User: What is the target, and where does the binder sit?

Advisor: The target is dynein light chain from Trichoderma asperellum. The site spans a strand with its adjoining loop, a helix and two tyrosines on further strand segments. Structures and binding outcomes here are all computed, not measured.

User: The binder is a nanobody, and both chains are numbered sequentially.

Target: MADRPADAVNVREKLEAQIKSADMTEDMQQECIEVAQEAMSKFTIEKDIAQHIKRTMDERKGPTWHCIVGRNFGSFVTHETKHFIYFYLGHCAILLFKTQ

Starting binder: QVQLQESGGGLVQPGGSLRLSCAASGRTFSYYAMGWFRQAPGKGREFVASISLSGSSTDYTDSVKGRFTISRDNAKNTMYLQMNNLKPEDTATYYCARLLGISLSSRDYDAHHWGQGTQVTVSS

The two are predicted to dock like this:
Amino acid sequence: MADRPADAVNVREKLEAQIKSADMTEDMQQECIEVAQEAMSKFTIEKDIAQHIKRTMDERKGPTWHCIVGRNFGSFVTHETKHFIYFYLGHCAILLFKTQ
Amino acid sequence: QVQLQESGGGLVQPGGSLRLSCAASGRTFSYYAMGWFRQAPGKGREFVASISLSGSSTDYTDSVKGRFTISRDNAKNTMYLQMNNLKPEDTATYYCARLLGISLSSRDYDAHHWGQGTQVTVSS
Repeated sequence: MADRPADAVNVREKLEAQIKSADMTEDMQQECIEVAQEAMSKFTIEKDIAQHIKRTMDERKGPTWHCIVGRNFGSFVTHETKHFIYFYLGHCAILLFKTQ
Repeated sequence: QVQLQESGGGLVQPGGSLRLSCAASGRTFSYYAMGWFRQAPGKGREFVASISLSGSSTDYTDSVKGRFTISRDNAKNTMYLQMNNLKPEDTATYYCARLLGISLSSRDYDAHHWGQGTQVTVSS
């Protein structure tokens, strides 16, 4: 299903978030989802969404965060303890984790 | 650190009813599918029922279909299991857990965040 233009705020704000895996505090899980929701309200291209999420987390929580945004990917990563989340936002998969 | 607390178990006669509750701490309850599992003495832990994030989809093991109803209230961070027409074979410790799989039928669960369980005993 095609997304509307970037200014279709009401459609993007209603995307359902579903956590699939997390090694992360409850407050940080919530923050990661909110940052991703904001990124998807501003950007439509997956790499721009990922960039916004990564840069926001680096600024707020310190480097070094990594973010992958897509629909169909496999992954296997090493991450800093308590700094890993994998979740869906609508049909988009978001992998977000921190390394030293 | 989420904590899950089951309650509502007890001793009941065959044909009776109980309503189990699973209260979750933290802010992320609505982001997880949830499930009920049970473990009878001398048996492994088995799936009972599961429910999607919003409560719009549910799944049940065959032996409880039509007798048990799973539900959730995301505003209260609570999941429920209404158990009607209870039978002696329903006797078990009941646990709630967050589900990790994409499908309700995958029955994958978060082993690190079990509740302590609530005992249901059905005997005459």

How do they meet?

Advisor: The binder's CDR1 loop touches the target's strand at Ile19 and its helix at Glu26, Asp27, Gln29, Gln30 and Ile33. CDR2 rests against target Glu16 and Gln18, while CDR3 reaches Lys20, Glu26 and Tyr88.

User: Each mutant swaps binder residues in the parent sequence, the best design so far. What about arginine 27 to proline, serine 30 to glutamate and leucine 53 to aspartate?

Advisor: Predicted binding is sharply reduced, with no reliable pose. Proline cannot keep Arg27's salt bridge to target Asp27, and the two new acids may be repelled by this acidic surface.

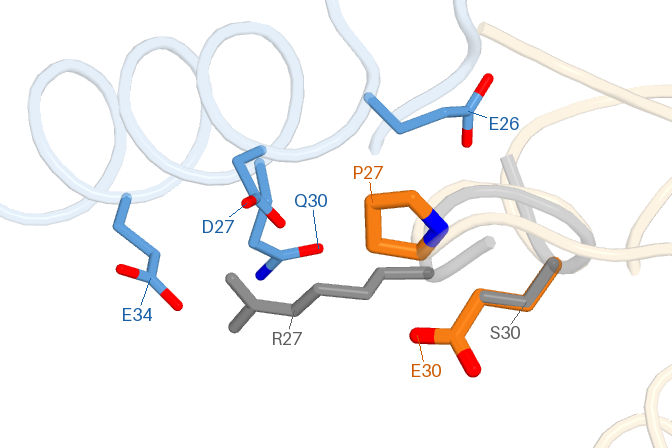
Arginine 27 to proline and serine 30 to glutamate, overlaid on the parent's pose near target Glu26, Asp27 and Gln30, with old side chains gray, new ones orange and target residues blue. Throughout, dashed lines are the polar contacts of just the one model drawn; only those that persist from model to model count as bonds in the text.

User: Tyrosine 31 to leucine, with isoleucine 102 to valine?

Advisor: This mutant comes out behind in the prediction. Tyr31 packs against target Ala17, Ile19, Gln30 and Ile33, and Ile102 against target Tyr88. Both replacements are smaller, but their placement is too uncertain to blame either.

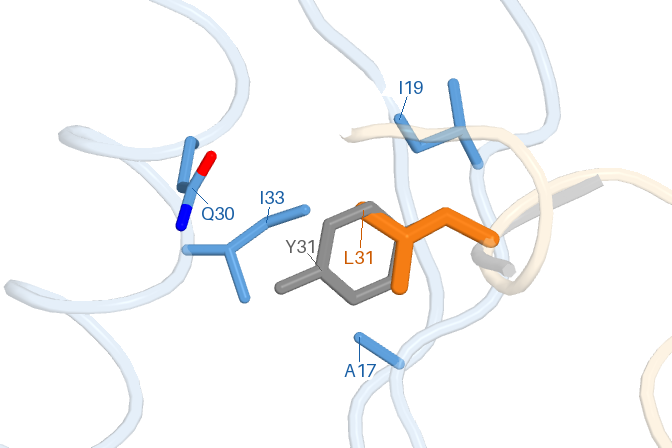
Tyrosine 31 to leucine near target Ala17, Ile19, Gln30 and Ile33.

User: Arginine 27 to tryptophan and serine 30 to valine?

Advisor: The pair is predicted to be very harmful. Ser30 only grazes target Ala17, so losing the charge that pairs with target Asp27 seems the likelier cause, though no dependable pose confirms it.

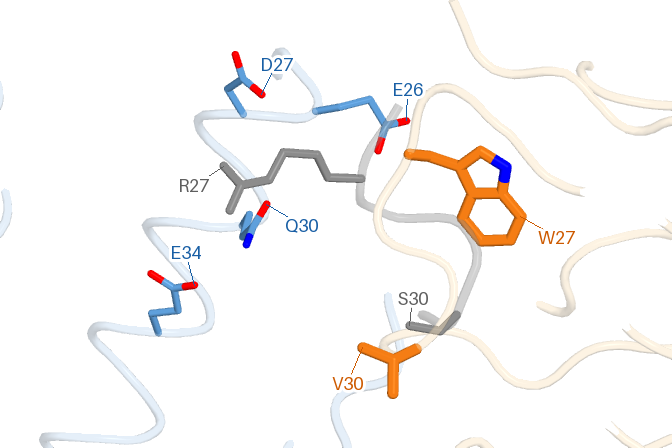
Arginine 27 to tryptophan and serine 30 to valine near target Glu26, Asp27 and Gln30.

User: Leucine 53 to asparagine and leucine 100 to threonine?

Advisor: Predicted binding is greatly improved, making this the parent sequence. Leu53 only packs against target Glu16 and Gln18. Asn53 keeps that packing and hydrogen-bonds to Glu16 and the target's Ala17 backbone, while binder Ser54 also bonds to Glu16. In CDR3, Thr100 packs against target Lys20, which leucine merely brushes. Satisfying exposed polar groups plausibly helps, though either swap could contribute.

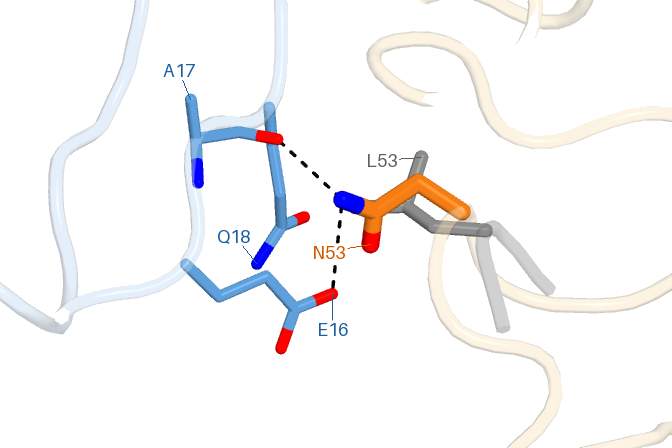
Leucine 53 to asparagine near target Glu16, Ala17 and Gln18.

User: Tyrosine 32 to arginine and glycine 101 to isoleucine?

Advisor: They come out far behind in the prediction, without a settled pose. Tyr32 packs on target Ile19 and hydrogen-bonds to Gln29, a double role that flexible arginine may fill poorly. Isoleucine could also crowd target Lys20.

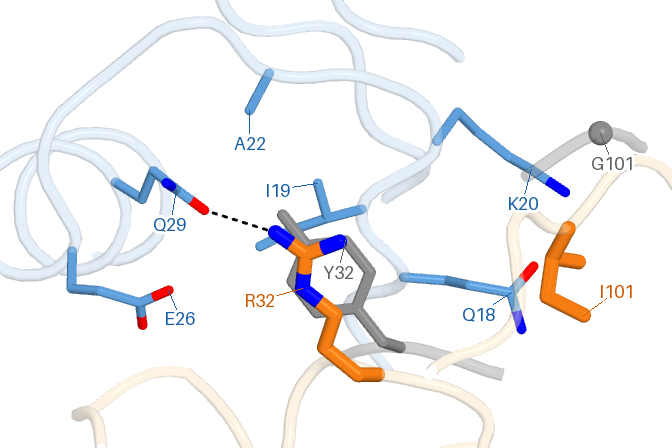
Tyrosine 32 to arginine and glycine 101 to isoleucine near target Ile19, Lys20 and Gln29.

User: Arginine 27 to tyrosine, tyrosine 31 to isoleucine and asparagine 53 to tyrosine?

Advisor: Predicted binding is much reduced, and the docking is unclear. The swaps remove the charge facing target Asp27, the hydroxyl available to target Gln30 and the small amide bonding to the target's strand. Any of these could matter.

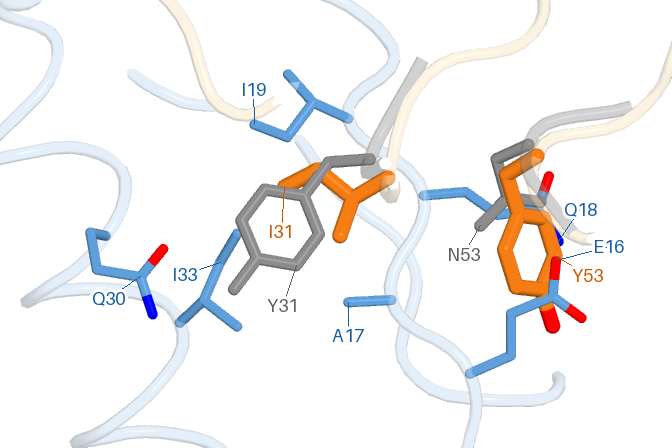
Tyrosine 31 to isoleucine and asparagine 53 to tyrosine, overlaid on the parent's pose near target Glu16, Gln18, Ile19 and Ile33.

User: Glycine 26 to aspartate and arginine 98 to tyrosine?

Advisor: Together they are predicted to be strongly harmful. Both original residues, in CDR1 and CDR3 respectively, lightly touch target Glu26. No clear pose emerges, but adding an acid and removing a base there may create repulsion.

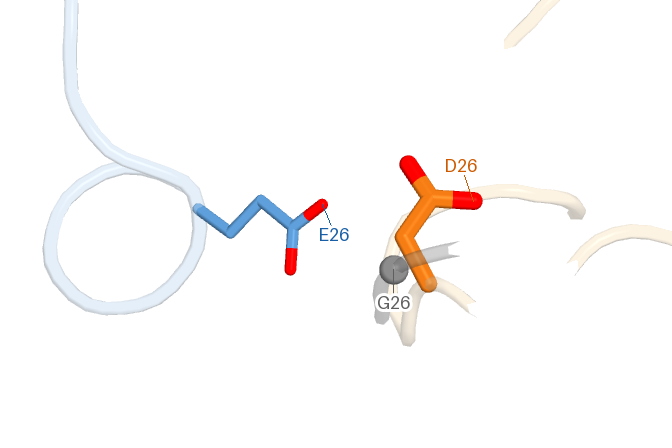
Glycine 26 to aspartate near target Glu26.

User: Threonine 100 to glutamate and isoleucine 102 to glutamate?

Advisor: This mutant comes out ahead in the prediction and becomes the parent sequence. Glu100 keeps threonine's packing on target Lys20 and adds Ser21. Ile102 has no lasting contact by now, whereas Glu102 grazes target Lys20 and Tyr86. The lysine's positive charge may favor nearby acids, although no salt bridge appears.

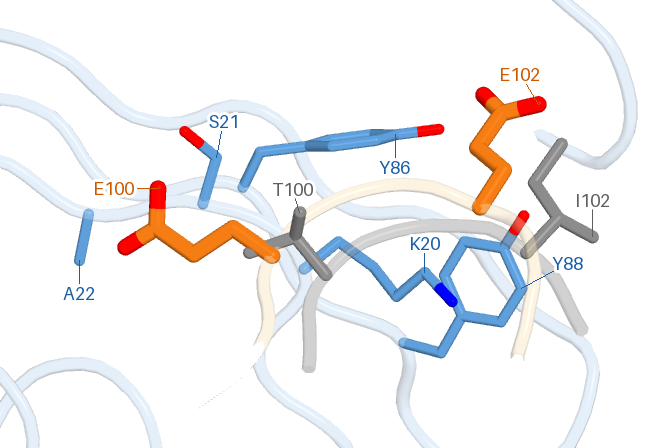
Threonine 100 to glutamate and isoleucine 102 to glutamate near target Lys20, Ser21, Tyr86 and Tyr88.

User: Arginine 27 to lysine, tyrosine 31 to leucine and asparagine 53 to serine?

Advisor: The trio is predicted to be helpful, and all three carry forward. Lys27 preserves the salt bridge to target Asp27. Leu31 keeps the backbone bond to target Ile19 and the packing on Ile19 and Ile33, but gives up Ala17 and Gln30. Ser53 retains the bond to target Ala17 and adds one from its backbone to Gln18.

Elsewhere, binder Ser54 gains packing on target Glu16, while binder Arg98 loses a salt bridge to target Glu26 and binder Glu100 leaves target Ser21. These mixed changes do not clearly explain the gain. Leu31 also appears in an earlier losing mutant, so context seems to matter.

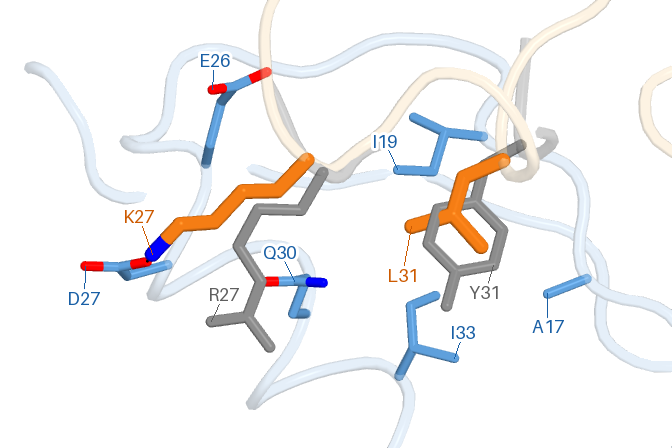
Tyrosine 31 to leucine and arginine 27 to lysine near target Ile19, Asp27, Gln30 and Ile33.

User: Lysine 27 to arginine, serine 30 to isoleucine and serine 56 to glycine?

Advisor: Predicted binding is heavily reduced. Arg27 keeps the salt bridge and adds hydrogen bonds to target Gln30, yet the pose shifts and binder Thr28 loses its bond to target Glu26. Ile30 skims target Ala17 as serine does, and Gly56 drops a faint contact with target Glu16. Since earlier parents carry Arg27, the other swaps look more suspect.

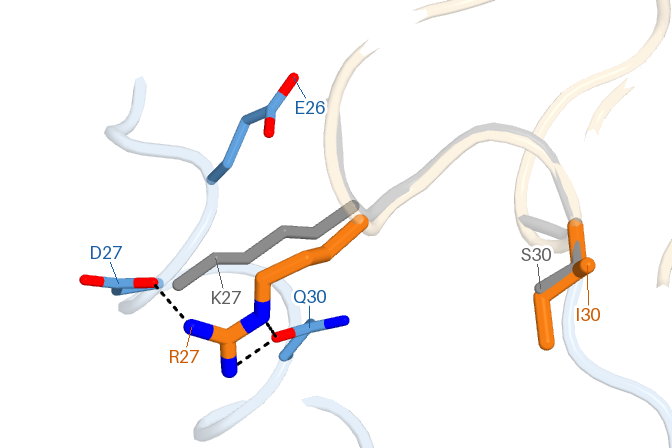
Lysine 27 to arginine and serine 30 to isoleucine near target Glu26, Asp27 and Gln30.

User: Glycine 26 to alanine and glycine 101 to proline?

Advisor: The mutant falls far behind in the prediction and cannot be placed reliably. Gly101 pairs backbone to backbone with target Lys20, which proline, rigid and lacking an amide hydrogen, could disrupt. Alanine's effect beside target Glu26 is unresolved.

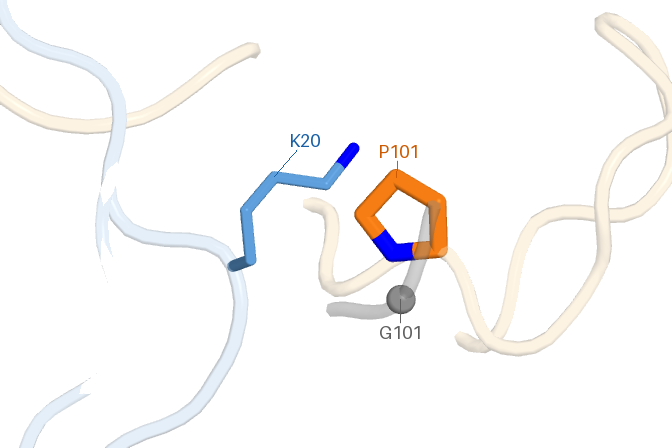
Glycine 101 to proline near target Lys20.

User: Leucine 31 to lysine and tyrosine 32 to asparagine?

Advisor: These swaps are predicted to be very harmful. Both original residues cover target Ile19, and Leu31 also reaches Ile33. The new arrangement is uncertain, but polar replacements probably suit this hydrophobic patch poorly.

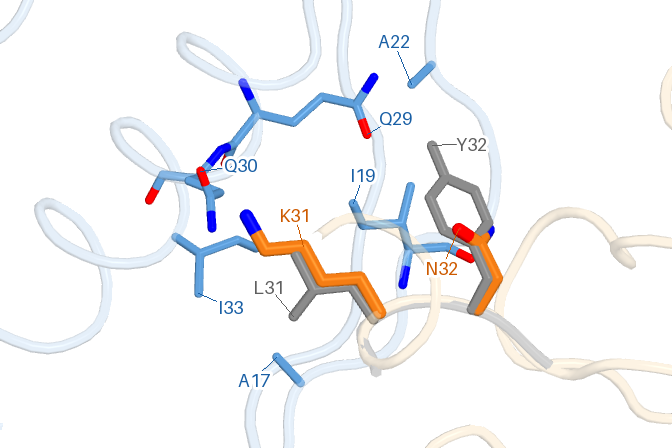
Leucine 31 to lysine and tyrosine 32 to asparagine, overlaid on the parent's pose near target Ile19, Gln29 and Ile33.

User: Serine 30 to isoleucine and serine 53 to isoleucine?

Advisor: Predicted binding is greatly reduced, leaving no trustworthy pose. Both serines lie by target Ala17, and Ser53 hydrogen-bonds to its backbone. Isoleucine adds bulk and has no hydroxyl to offer that strand.

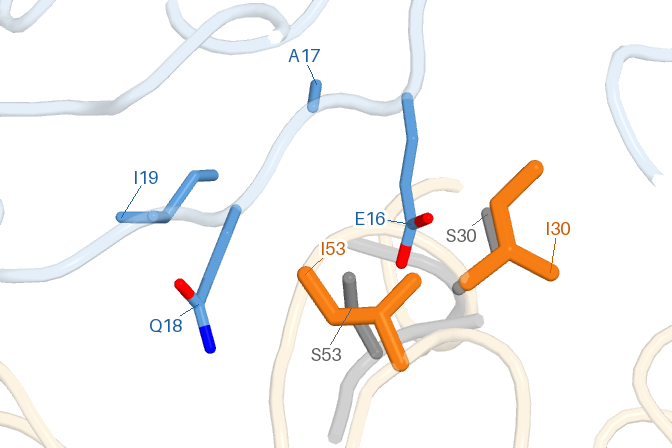
Serine 53 to isoleucine and serine 30 to isoleucine near target Glu16, Ala17 and Gln18.

User: Lysine 27 to threonine, leucine 31 to threonine and serine 53 to threonine?

Advisor: This comes out far behind in the prediction, with its position in doubt. Thr53 keeps a hydroxyl, but Thr27 cannot form a salt bridge with target Asp27, and Thr31 may be too short to cover target Ile33.

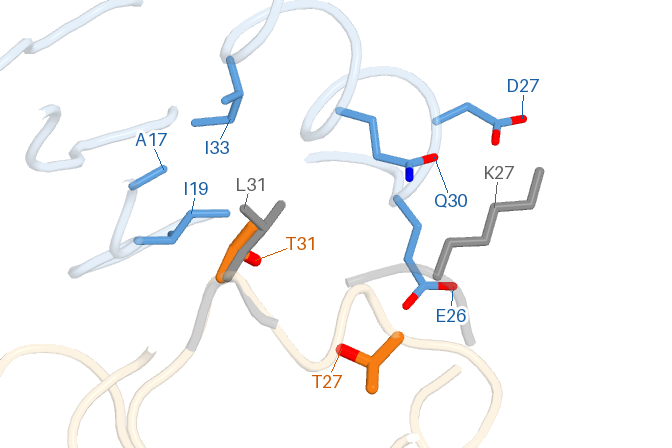
Leucine 31 to threonine and lysine 27 to threonine, overlaid on the parent's pose near target Ile19, Asp27 and Ile33.

User: Glycine 26 to asparagine and glutamate 102 to isoleucine?

Advisor: The combination is predicted to be harmful. In this parent Glu102 hydrogen-bonds to target Tyr88, whereas Ile102 makes no steady contact. Asn26 grazes target Glu26 as glycine does, but binder Thr28 loses its bond there. Either loss could contribute.

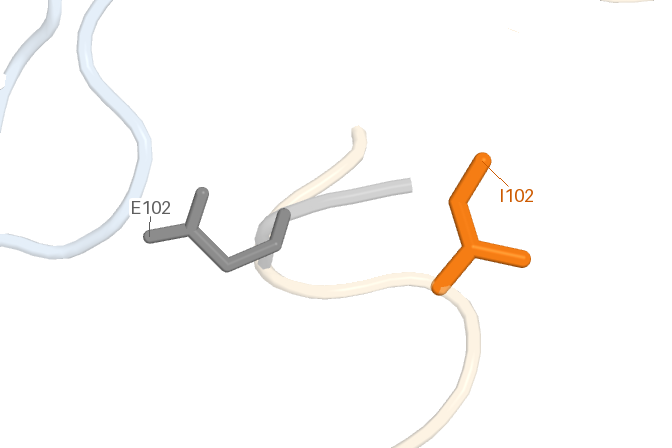
Glutamate 102 to isoleucine, with the old binder overlaid on the new pose and no target residue close enough to draw.

User: Glycine 26 to aspartate and serine 30 to isoleucine?

Advisor: Predicted binding is sharply reduced, and no convincing pose forms. The originals only brush target Glu26 and Ala17. Aspartate might repel that glutamate, or larger side chains might distort CDR1.

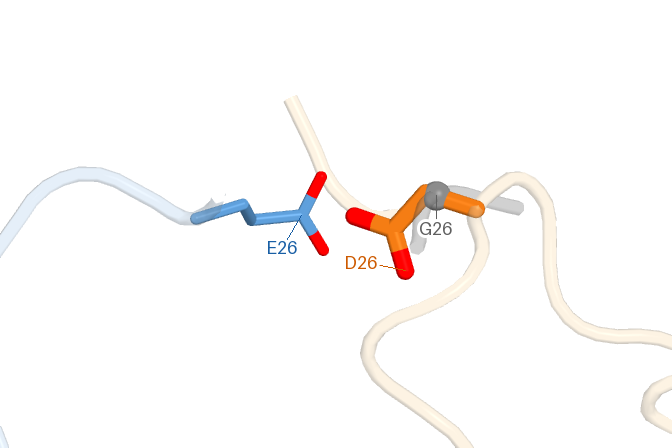
Glycine 26 to aspartate, overlaid on the parent's pose near target Glu26.

User: Which design is best overall?

Advisor: The one carrying Lys27, Leu31, Ser53, Glu100 and Glu102. Its predicted binding is greatly improved over the start, and its interface is modelled with confidence.

Final binder: QVQLQESGGGLVQPGGSLRLSCAASGKTFSLYAMGWFRQAPGKGREFVASISSSGSSTDYTDSVKGRFTISRDNAKNTMYLQMNNLKPEDTATYYCARLEGESLSSRDYDAHHWGQGTQVTVSS

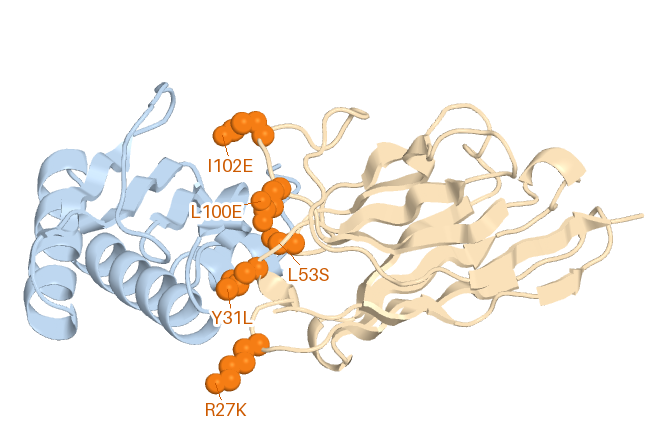
The final complex, with the target pale blue, the binder pale orange and side chains that differ from the start as orange spheres.

User: What does this target want from a binder?

Advisor: The predictions favor a positive side chain at binder position 27 facing target Asp27, with binder Thr28 bonding to target Glu26. Leucine or tyrosine at 31 and tyrosine at 32 cover the target's hydrophobic patch around Ile19. A small, neutral hydrogen-bonder at 53 and serine at 54 suit the target's Glu16 to Gln18 stretch. Binder Gly101 pairs with the backbone of target Lys20, flanked by glutamates at 100 and 102, the latter reaching target Tyr88.

They disfavor losing the charge at binder position 27, short polar or charged residues at 31 and 32, bulk or acid at 53, and replacing Gly26, Ser30 or Gly101. Because every mutant combines swaps, each of these preferences is an inference.